The target is a putative quinol monooxygenase from Solirubrobacterales, and the sequence shown may be just one domain of it.

Target sequence: MTPSAQVVVTAIVNVKPEARDEALAALTTGIEGTHGEEGCIAYALHEDTNQPARFVIVEKWATQAALEAHGQADHLKAMFAVVGPLLTEPPTIVFTQPLPVGDEDKSTI

The site spans a helical stretch that includes Gly71, Lys77, Phe80 and Gly84, a loop from Leu87 to Pro91, and a strand carrying Ile93 and Phe95, with Lys16 in another loop.

The binder is a nanobody, numbered sequentially rather than by an antibody scheme.

Starting design: EVQLVESGGGLVQAGGSLRLSCVASGITLDDNQQAWYRQPPGNERDWVATILYDNPTYADSVKGRFTVSRDNAKNTLYLQMNSLEPEDTATYYCWDQKNKIWGQGTLVTVSS

Backbone model:
């Protein structure tokens, strides 16, 4: 059996605290566009409970090709144009593939 | 083997320009996040610019003066530095996030 081609991405986006609401609006618009993309299984925004404006996005893509297409999307470019100037540090991006160990129902997202 | 090699540093007068290159071997840059950092003499390494997919972001101190880009055909990351100031004096490093590898650095000295 071929291992899952699914790709899970975790992104941490640190925004200047005073720009939190501006960044959130731009992220929201970009995410709405992302949810329409073919192969986007999940793209879920979170905020660090201890650090306002520290956002975490957990993404799941059906294939590597879908993720690559996402990287070229106009709505992503538009989001970066707004959020980029608001960052305090470079985004942290981790590209992963599932390692389904243990209980199947609890080992994938 | 995976390697990042910076070049293009040197001595330049304030107000001048330099273009740094970072040539990658053993990896392809176009599906990953790359960045430029700099380490001023006697200081810690500071973020300068990042390119993710084709979307650049910049530290406030260099915004409007520096431009990061990538040439996929040459597997090379660039940093165009304009309107250089003495405070830009540093060793500049490229960084590839996927492979967690730094280049060796290239020294930029900006004289007044």
């Amino acid at each position: 059996m071929t291992p899952s081609a699914q790709v899970v991405v975790t992104a941490i986006v640190n925004v200047k605290p005073e720009a939190r609401d501006e960044a959130l609006a731009a992220l929201t618009t970009g995410i709405e566009g992302t949810h329409g993309e073919e192969g986007c299984i999940a793209y879920a925004l979170h905020e660090d409970t201890n650090q306002p404006a520290r956002f975490v996005i957990v993404e799941k893509w059906a294939t590597q090709a879908a993720l690559e297409a996402h990287g070229q999307a106009d709505h992503l470019k538009a989001m970066f144009a707004v959020v980029g100037p608001l960052l305090t540090e470079p985004p942290t991006i981790v590209f992963t593939q599932p390692l389904p160990v243990g209980d199947e129902d609890k080992s994938t997202i | 083997e995976v390697q990042l090699v910076e070049s293009g540093g040197g001595l330049v007068q304030a107000g001048g320009s330099l273009r740094l290159s970072c040539v990658a071997s053993g990896i392809t840059l176009d599906d990953n996040q790359q960045a430029w950092y700099r380490q001023p003499p006697g200081n810690e390494r500071d973020w300068v610019a990042t390119i993710l997919y084709d979307n650049p972001t910049y530290a406030d101190s260099v915004k409007g003066r520096f431009t990061v880009s990538r040439d996929n055909a040459k597997n090379t990351l660039y940093l165009q530095m304009n309107s250089l100031e003495p405070e830009d004096t540093a060793t500049y490093y490229c960084w590839d996030q996927k492979n967690k590898i730094w280049g060796q650095g290239t020294l930029v000295t900006v004289s007044s």

All structures and outcomes here are computed rather than measured, so real binding may differ. Each design is compared with its parent, the best design so far.

## Design 1: L52M

Problem: Describe how the L52M variant binds compared with the parent.

Solution: It is predicted to bind more weakly. The binder's Leu52, in CDR2, rests against target Phe80 and Ile93. With methionine, the complex cannot be modelled reliably; a longer, more flexible chain may fit this hydrophobic patch less well. Leucine stays.

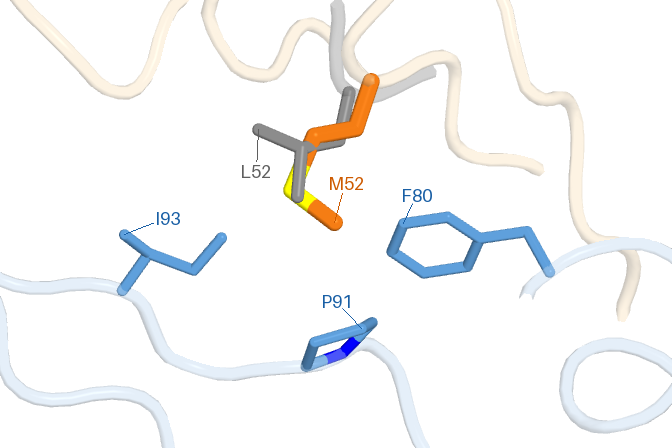
L52M beside target Phe80, Pro91 and Ile93, with the old side chain gray, the new one orange and target residues blue. Here and below, any dashes link polar atoms that lie close in one sampled model; the text goes by what most predictions agree on, which may be fewer bonds.

## Design 2: N55W+Q97Y

Problem: State how N55W+Q97Y alters the interaction.

Solution: The predicted interaction is diminished. The parent's Asn55 (CDR2) lies against target Lys77 and Phe80, while its Gln97 (CDR3) hydrogen-bonds to the backbone of target Ile93. With both turned into bulky aromatics, the binder's placement is uncertain. Either could be responsible, and neither is kept.

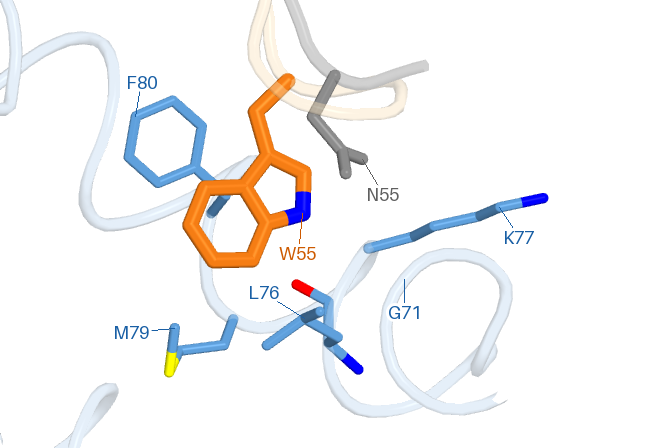
N55W with target Gly71, Leu76, Lys77, Met79 and Phe80.

## Design 3: T57E

Problem: Gain, loss or no change from T57E?

Solution: A predicted loss. The binder's Thr57, in CDR2, sits against target Gly84 and Leu87. The glutamate variant has no dependable binding geometry, perhaps because this close, nonpolar spot suits neither extra length nor charge. The mutation is dropped.

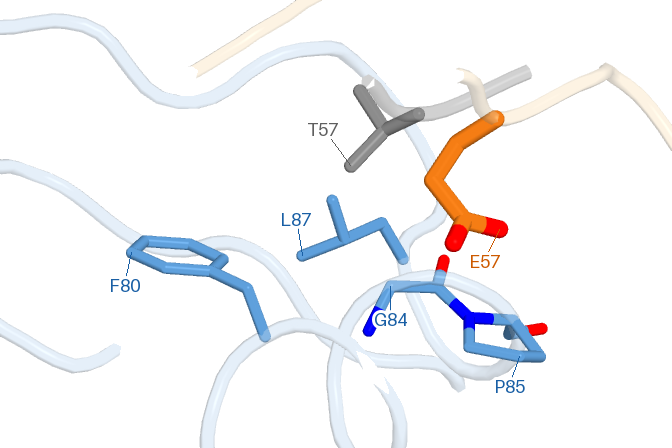
T57E with target Phe80, Gly84, Pro85 and Leu87.

## Design 4: Q33R+D54E

Problem: Does Q33R+D54E make this a better binder?

Solution: No, it is predicted to be a far worse one. The parent's Gln33 (CDR1) hydrogen-bonds to the backbone of target Pro91, and its Asp54 (CDR2) only grazes target Gln72. The variant cannot be placed with confidence. Disturbing the backbone bond is a plausible cause, but the mutations are not separated. Both are discarded.

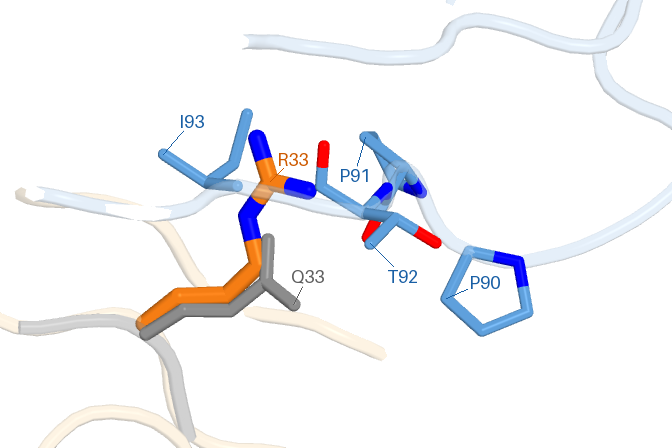
Q33R overlaid on the parent's pose, with target Pro90, Pro91, Thr92 and Ile93.

## Design 5: Q97I

Problem: Briefly: Q97I and binding?

Solution: It greatly impairs predicted binding. Isoleucine has no polar group to reproduce the hydrogen bond from binder Gln97 to the target's Ile93 backbone, and no trustworthy arrangement emerges. That bond may help anchor CDR3 to the strand. Glutamine stays.

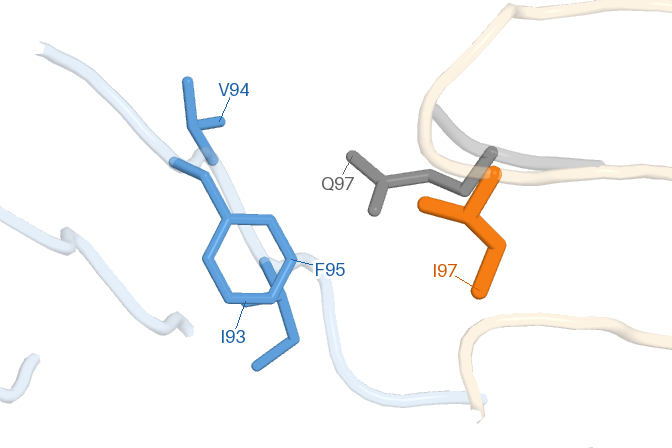
Q97I overlaid on the parent's pose, with target Ile93, Val94 and Phe95.

## Design 6: T57A

Problem: Describe how the T57A variant binds compared with the parent.

Solution: It is predicted to bind more tightly. The binder's Ala57 keeps threonine's contact with target Gly84 but gives up Leu87. Elsewhere, binder Leu52 reaches target Pro91, binder Gln97 settles against target Ile93, and binder Asp31 no longer sits near the like-charged target Glu68. A smaller side chain may let the binder seat more comfortably against the helix. This design becomes the parent.

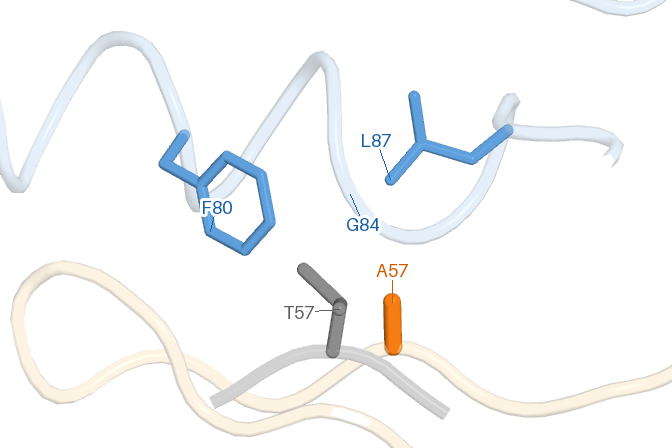
T57A with target Phe80, Gly84 and Leu87.

## Design 7: D31E+Q97R

Problem: State how D31E+Q97R alters the interaction.

Solution: The modelled interaction is diminished. The binder's Asp31 (CDR1) hydrogen-bonds to target Gln72, which the longer glutamate merely brushes. Binder Arg97 keeps the bond to the target's Ile93 backbone but loses glutamine's snug fit against that residue. Binder Trp47 also loses contact with target Thr88. Either mutation could explain the decline, and neither is kept.

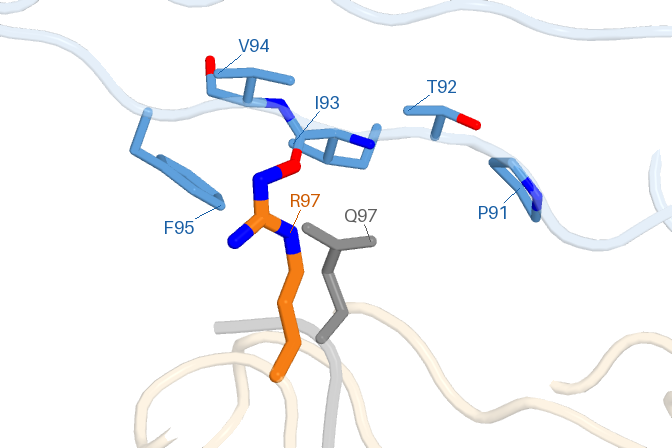
Q97R with the target's Pro91 through Phe95.

## Design 8: L52V

Problem: Gain, loss or no change from L52V?

Solution: Essentially no predicted change. The binder's shorter Val52 still meets target Phe80 and Pro91 but no longer reaches Ile93. Binder Lys63 trades its backbone hydrogen bond with target Pro85 for simple contact. A compact, branched hydrophobe seems sufficient at 52, but with no gain, leucine stays.

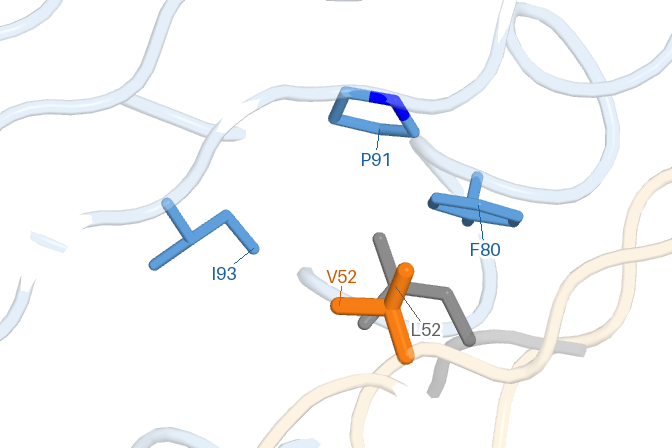
L52V with target Phe80, Pro91 and Ile93.

## Design 9: N55R

Problem: Does N55R make this a better binder?

Solution: No, a worse one, by prediction. The parent's Asn55 hydrogen-bonds to the target's Lys77 backbone and touches Phe80 and Ala81. Arginine bonds to the target's Gly71 backbone instead and lies along Lys77 and Phe80, putting positive charge beside the lysine. Binder Tyr37 gains target Pro90, but binder Leu52 and Tyr53 lose target Pro91 and Leu76, respectively. Repulsion and bulk probably outweigh the new contacts, and the mutation is dropped.

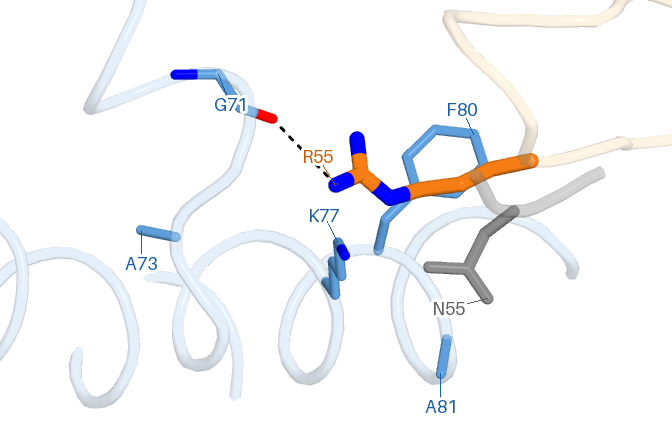
N55R with target Gly71, Ala73, Lys77, Phe80 and Ala81.

## Design 10: Q97M

Problem: Briefly: Q97M and binding?

Solution: It impairs predicted binding. The binder's Met97 lies against target Ile93 and adds Phe95, but forfeits glutamine's bond to the Ile93 backbone. As with isoleucine, hydrophobicity appears to be a poor replacement for that polar link. The parent stands.

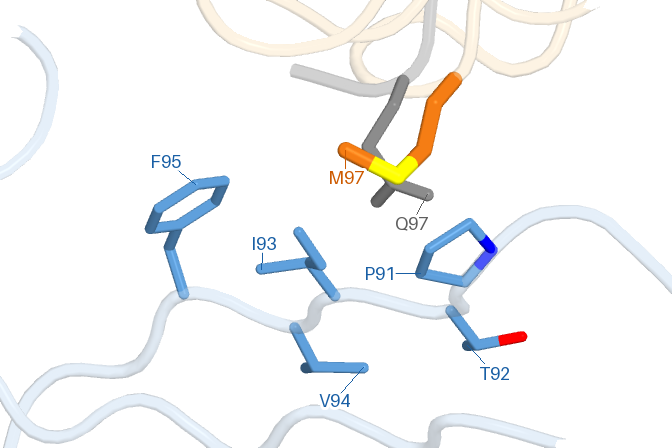
Q97M with the target's Pro91 through Phe95.

## Design 11: N55S

Problem: Describe how the N55S variant binds compared with the parent.

Solution: It is predicted to bind about as well. The binder's Ser55 retains contact with target Phe80 but loses both Ala81 and the bond to the Lys77 backbone. This suggests that asparagine's hydrogen bond contributes little overall. The parent is unchanged.

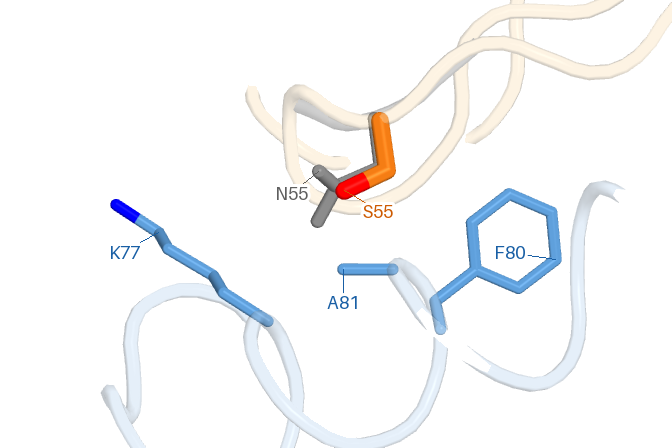
N55S with target Lys77, Phe80 and Ala81.

## Design 12: N55I+K98R

Problem: State how N55I+K98R alters the interaction.

Solution: The predicted interaction is enhanced. The binder's Ile55 gives up the backbone hydrogen bond and nestles against target Lys77, Phe80 and Ala81, a surface where the lysine's hydrocarbon stem could suit a nonpolar partner. Binder position 98, in CDR3, makes no consistent target contact as lysine or arginine. The contacts point toward Ile55, though this pair alone cannot assign credit. Both mutations carry forward.

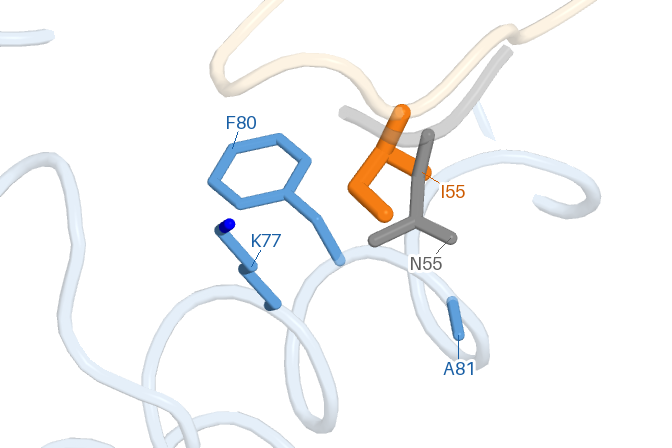
N55I with target Lys77, Phe80 and Ala81.

## Design 13: T50Q+Y53I

Problem: Gain, loss or no change from T50Q+Y53I?

Solution: A large predicted loss. In the parent's CDR2, Thr50 touches target Pro90, and Tyr53 spreads across target Gly71, Leu76 and Phe80. The variant's position on the target is unreliable. Removing the broad ring, adding a longer polar chain at 50, or both could be responsible. Neither mutation is kept.

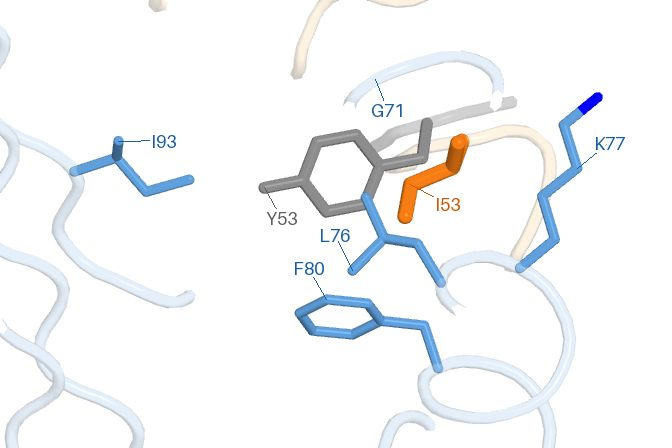
Y53I with target Gly71, Leu76, Lys77, Phe80 and Ile93.

## Design 14: N32T

Problem: Does N32T make this a better binder?

Solution: No, it is expected to be a worse one. The binder's Asn32, in CDR1, has no lasting contact with the target, and threonine only skims target Phe95. The contacts do not explain the result. Asparagine stays.

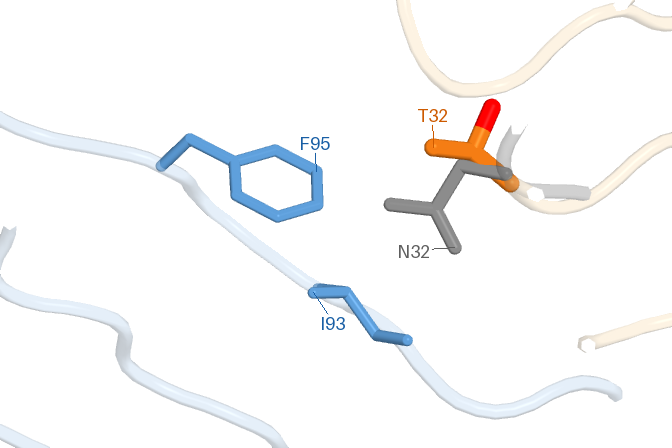
N32T with target Ile93 and Phe95.

## Design 15: I55N

Problem: Briefly: I55N and binding?

Solution: It impairs predicted binding. Restored at binder position 55, asparagine touches target Lys77 and Phe80 but misses Ala81. Binder Leu52 also loses target Pro91, and binder Lys63 loses its bond to the target's Pro85 backbone. Because the binder retains Arg98, this reversal isolates a benefit from Ile55, probably its better nonpolar fit. Isoleucine stays.

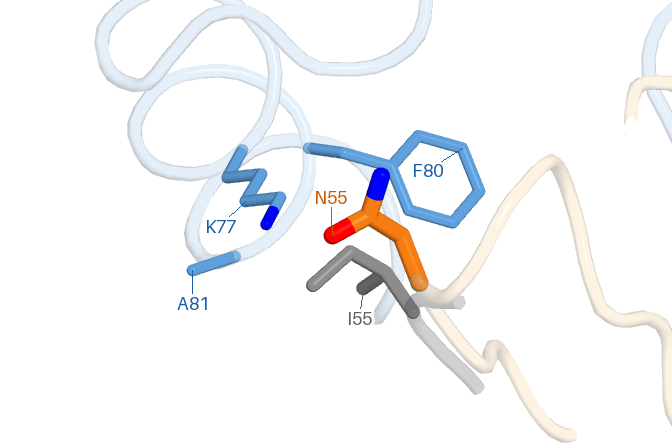
I55N with target Lys77, Phe80 and Ala81.

## Design 16: T50K

Problem: Describe how the T50K variant binds compared with the parent.

Solution: It is predicted to bind far more weakly. The binder's Thr50 rests on target Pro90, whereas the lysine variant yields no credible complex. A long, charged side chain is probably hard to bury against the proline ring. The mutation is discarded.

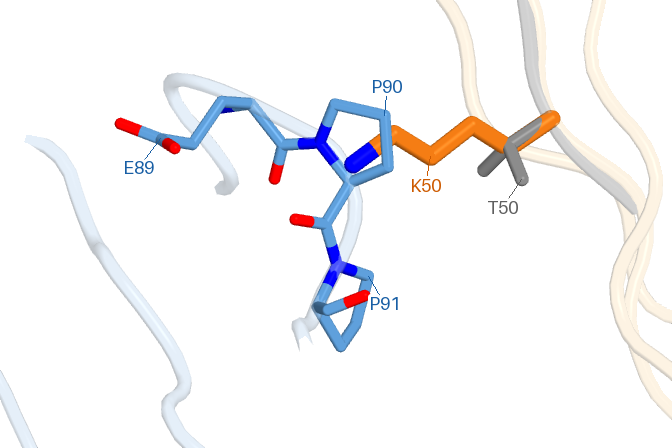
T50K overlaid on the parent's pose, with target Glu89, Pro90 and Pro91.

## Design 17: T50I

Problem: State how T50I alters the interaction.

Solution: The computed interaction is enhanced. The binder's Ile50 keeps threonine's contact with target Pro90 and also reaches Phe80. Binder Trp47 gains a hydrogen bond to the target's Thr88 backbone, while binder Leu52 loses target Pro91. Isoleucine preserves threonine's branched shape but replaces the hydroxyl with hydrocarbon, which likely suits the space between these rings. The mutation is kept.

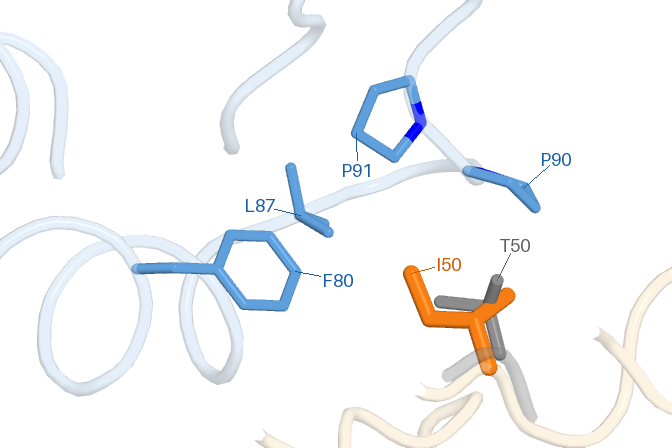
T50I with target Phe80, Leu87, Pro90 and Pro91.

## The resulting binder

The best design overall carries T50I+N55I+T57A+K98R. It is predicted to bind far better than the starting design, with a confidently modelled interface.

Final design: EVQLVESGGGLVQAGGSLRLSCVASGITLDDNQQAWYRQPPGNERDWVAIILYDIPAYADSVKGRFTVSRDNAKNTLYLQMNSLEPEDTATYYCWDQRNKIWGQGTLVTVSS

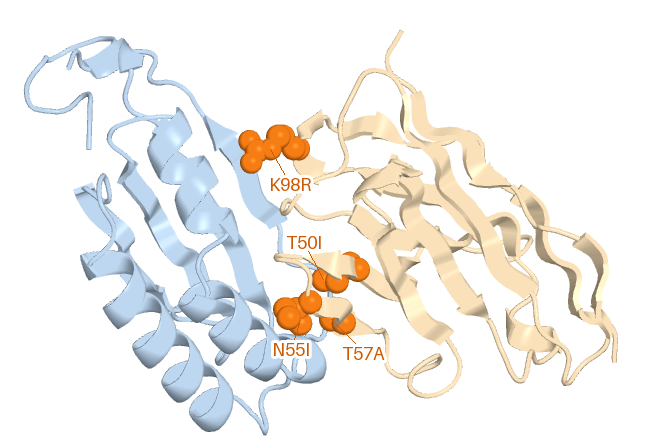
The whole final complex, with the target pale blue, the binder pale orange and side chains that differ from the start as orange spheres.

## What this target wants

The predictions favor a nonpolar CDR2 gathered around target Phe80, which binder Ile50, Leu52, Tyr53, Ile55 and Ala57 all touch. Isoleucine is preferred at 50 and 55, leucine or valine at 52, and small alanine at 57, facing target Gly84. Tyr53 covers target Gly71 and Leu76, although its importance is not tested alone.

Around this core, the favored design keeps hydrogen bonds to the target's backbone: binder Gln97 to Ile93, Gln33 to Pro91, Trp47 to Thr88 and Lys63 to Pro85. Glutamine at 97 has the clearest support. Binder Asp54 and Asp60 form salt bridges with target Lys77 and Lys16, respectively, and binder Asp31 bonds to target Gln72. Binder Arg98 ends up against target Phe95, but its own benefit is not established.

The predictions disfavor long, charged side chains at binder positions 50, 55 and 57, methionine at 52, threonine at 32, and hydrophobic replacements for Gln97 that sacrifice its backbone bond.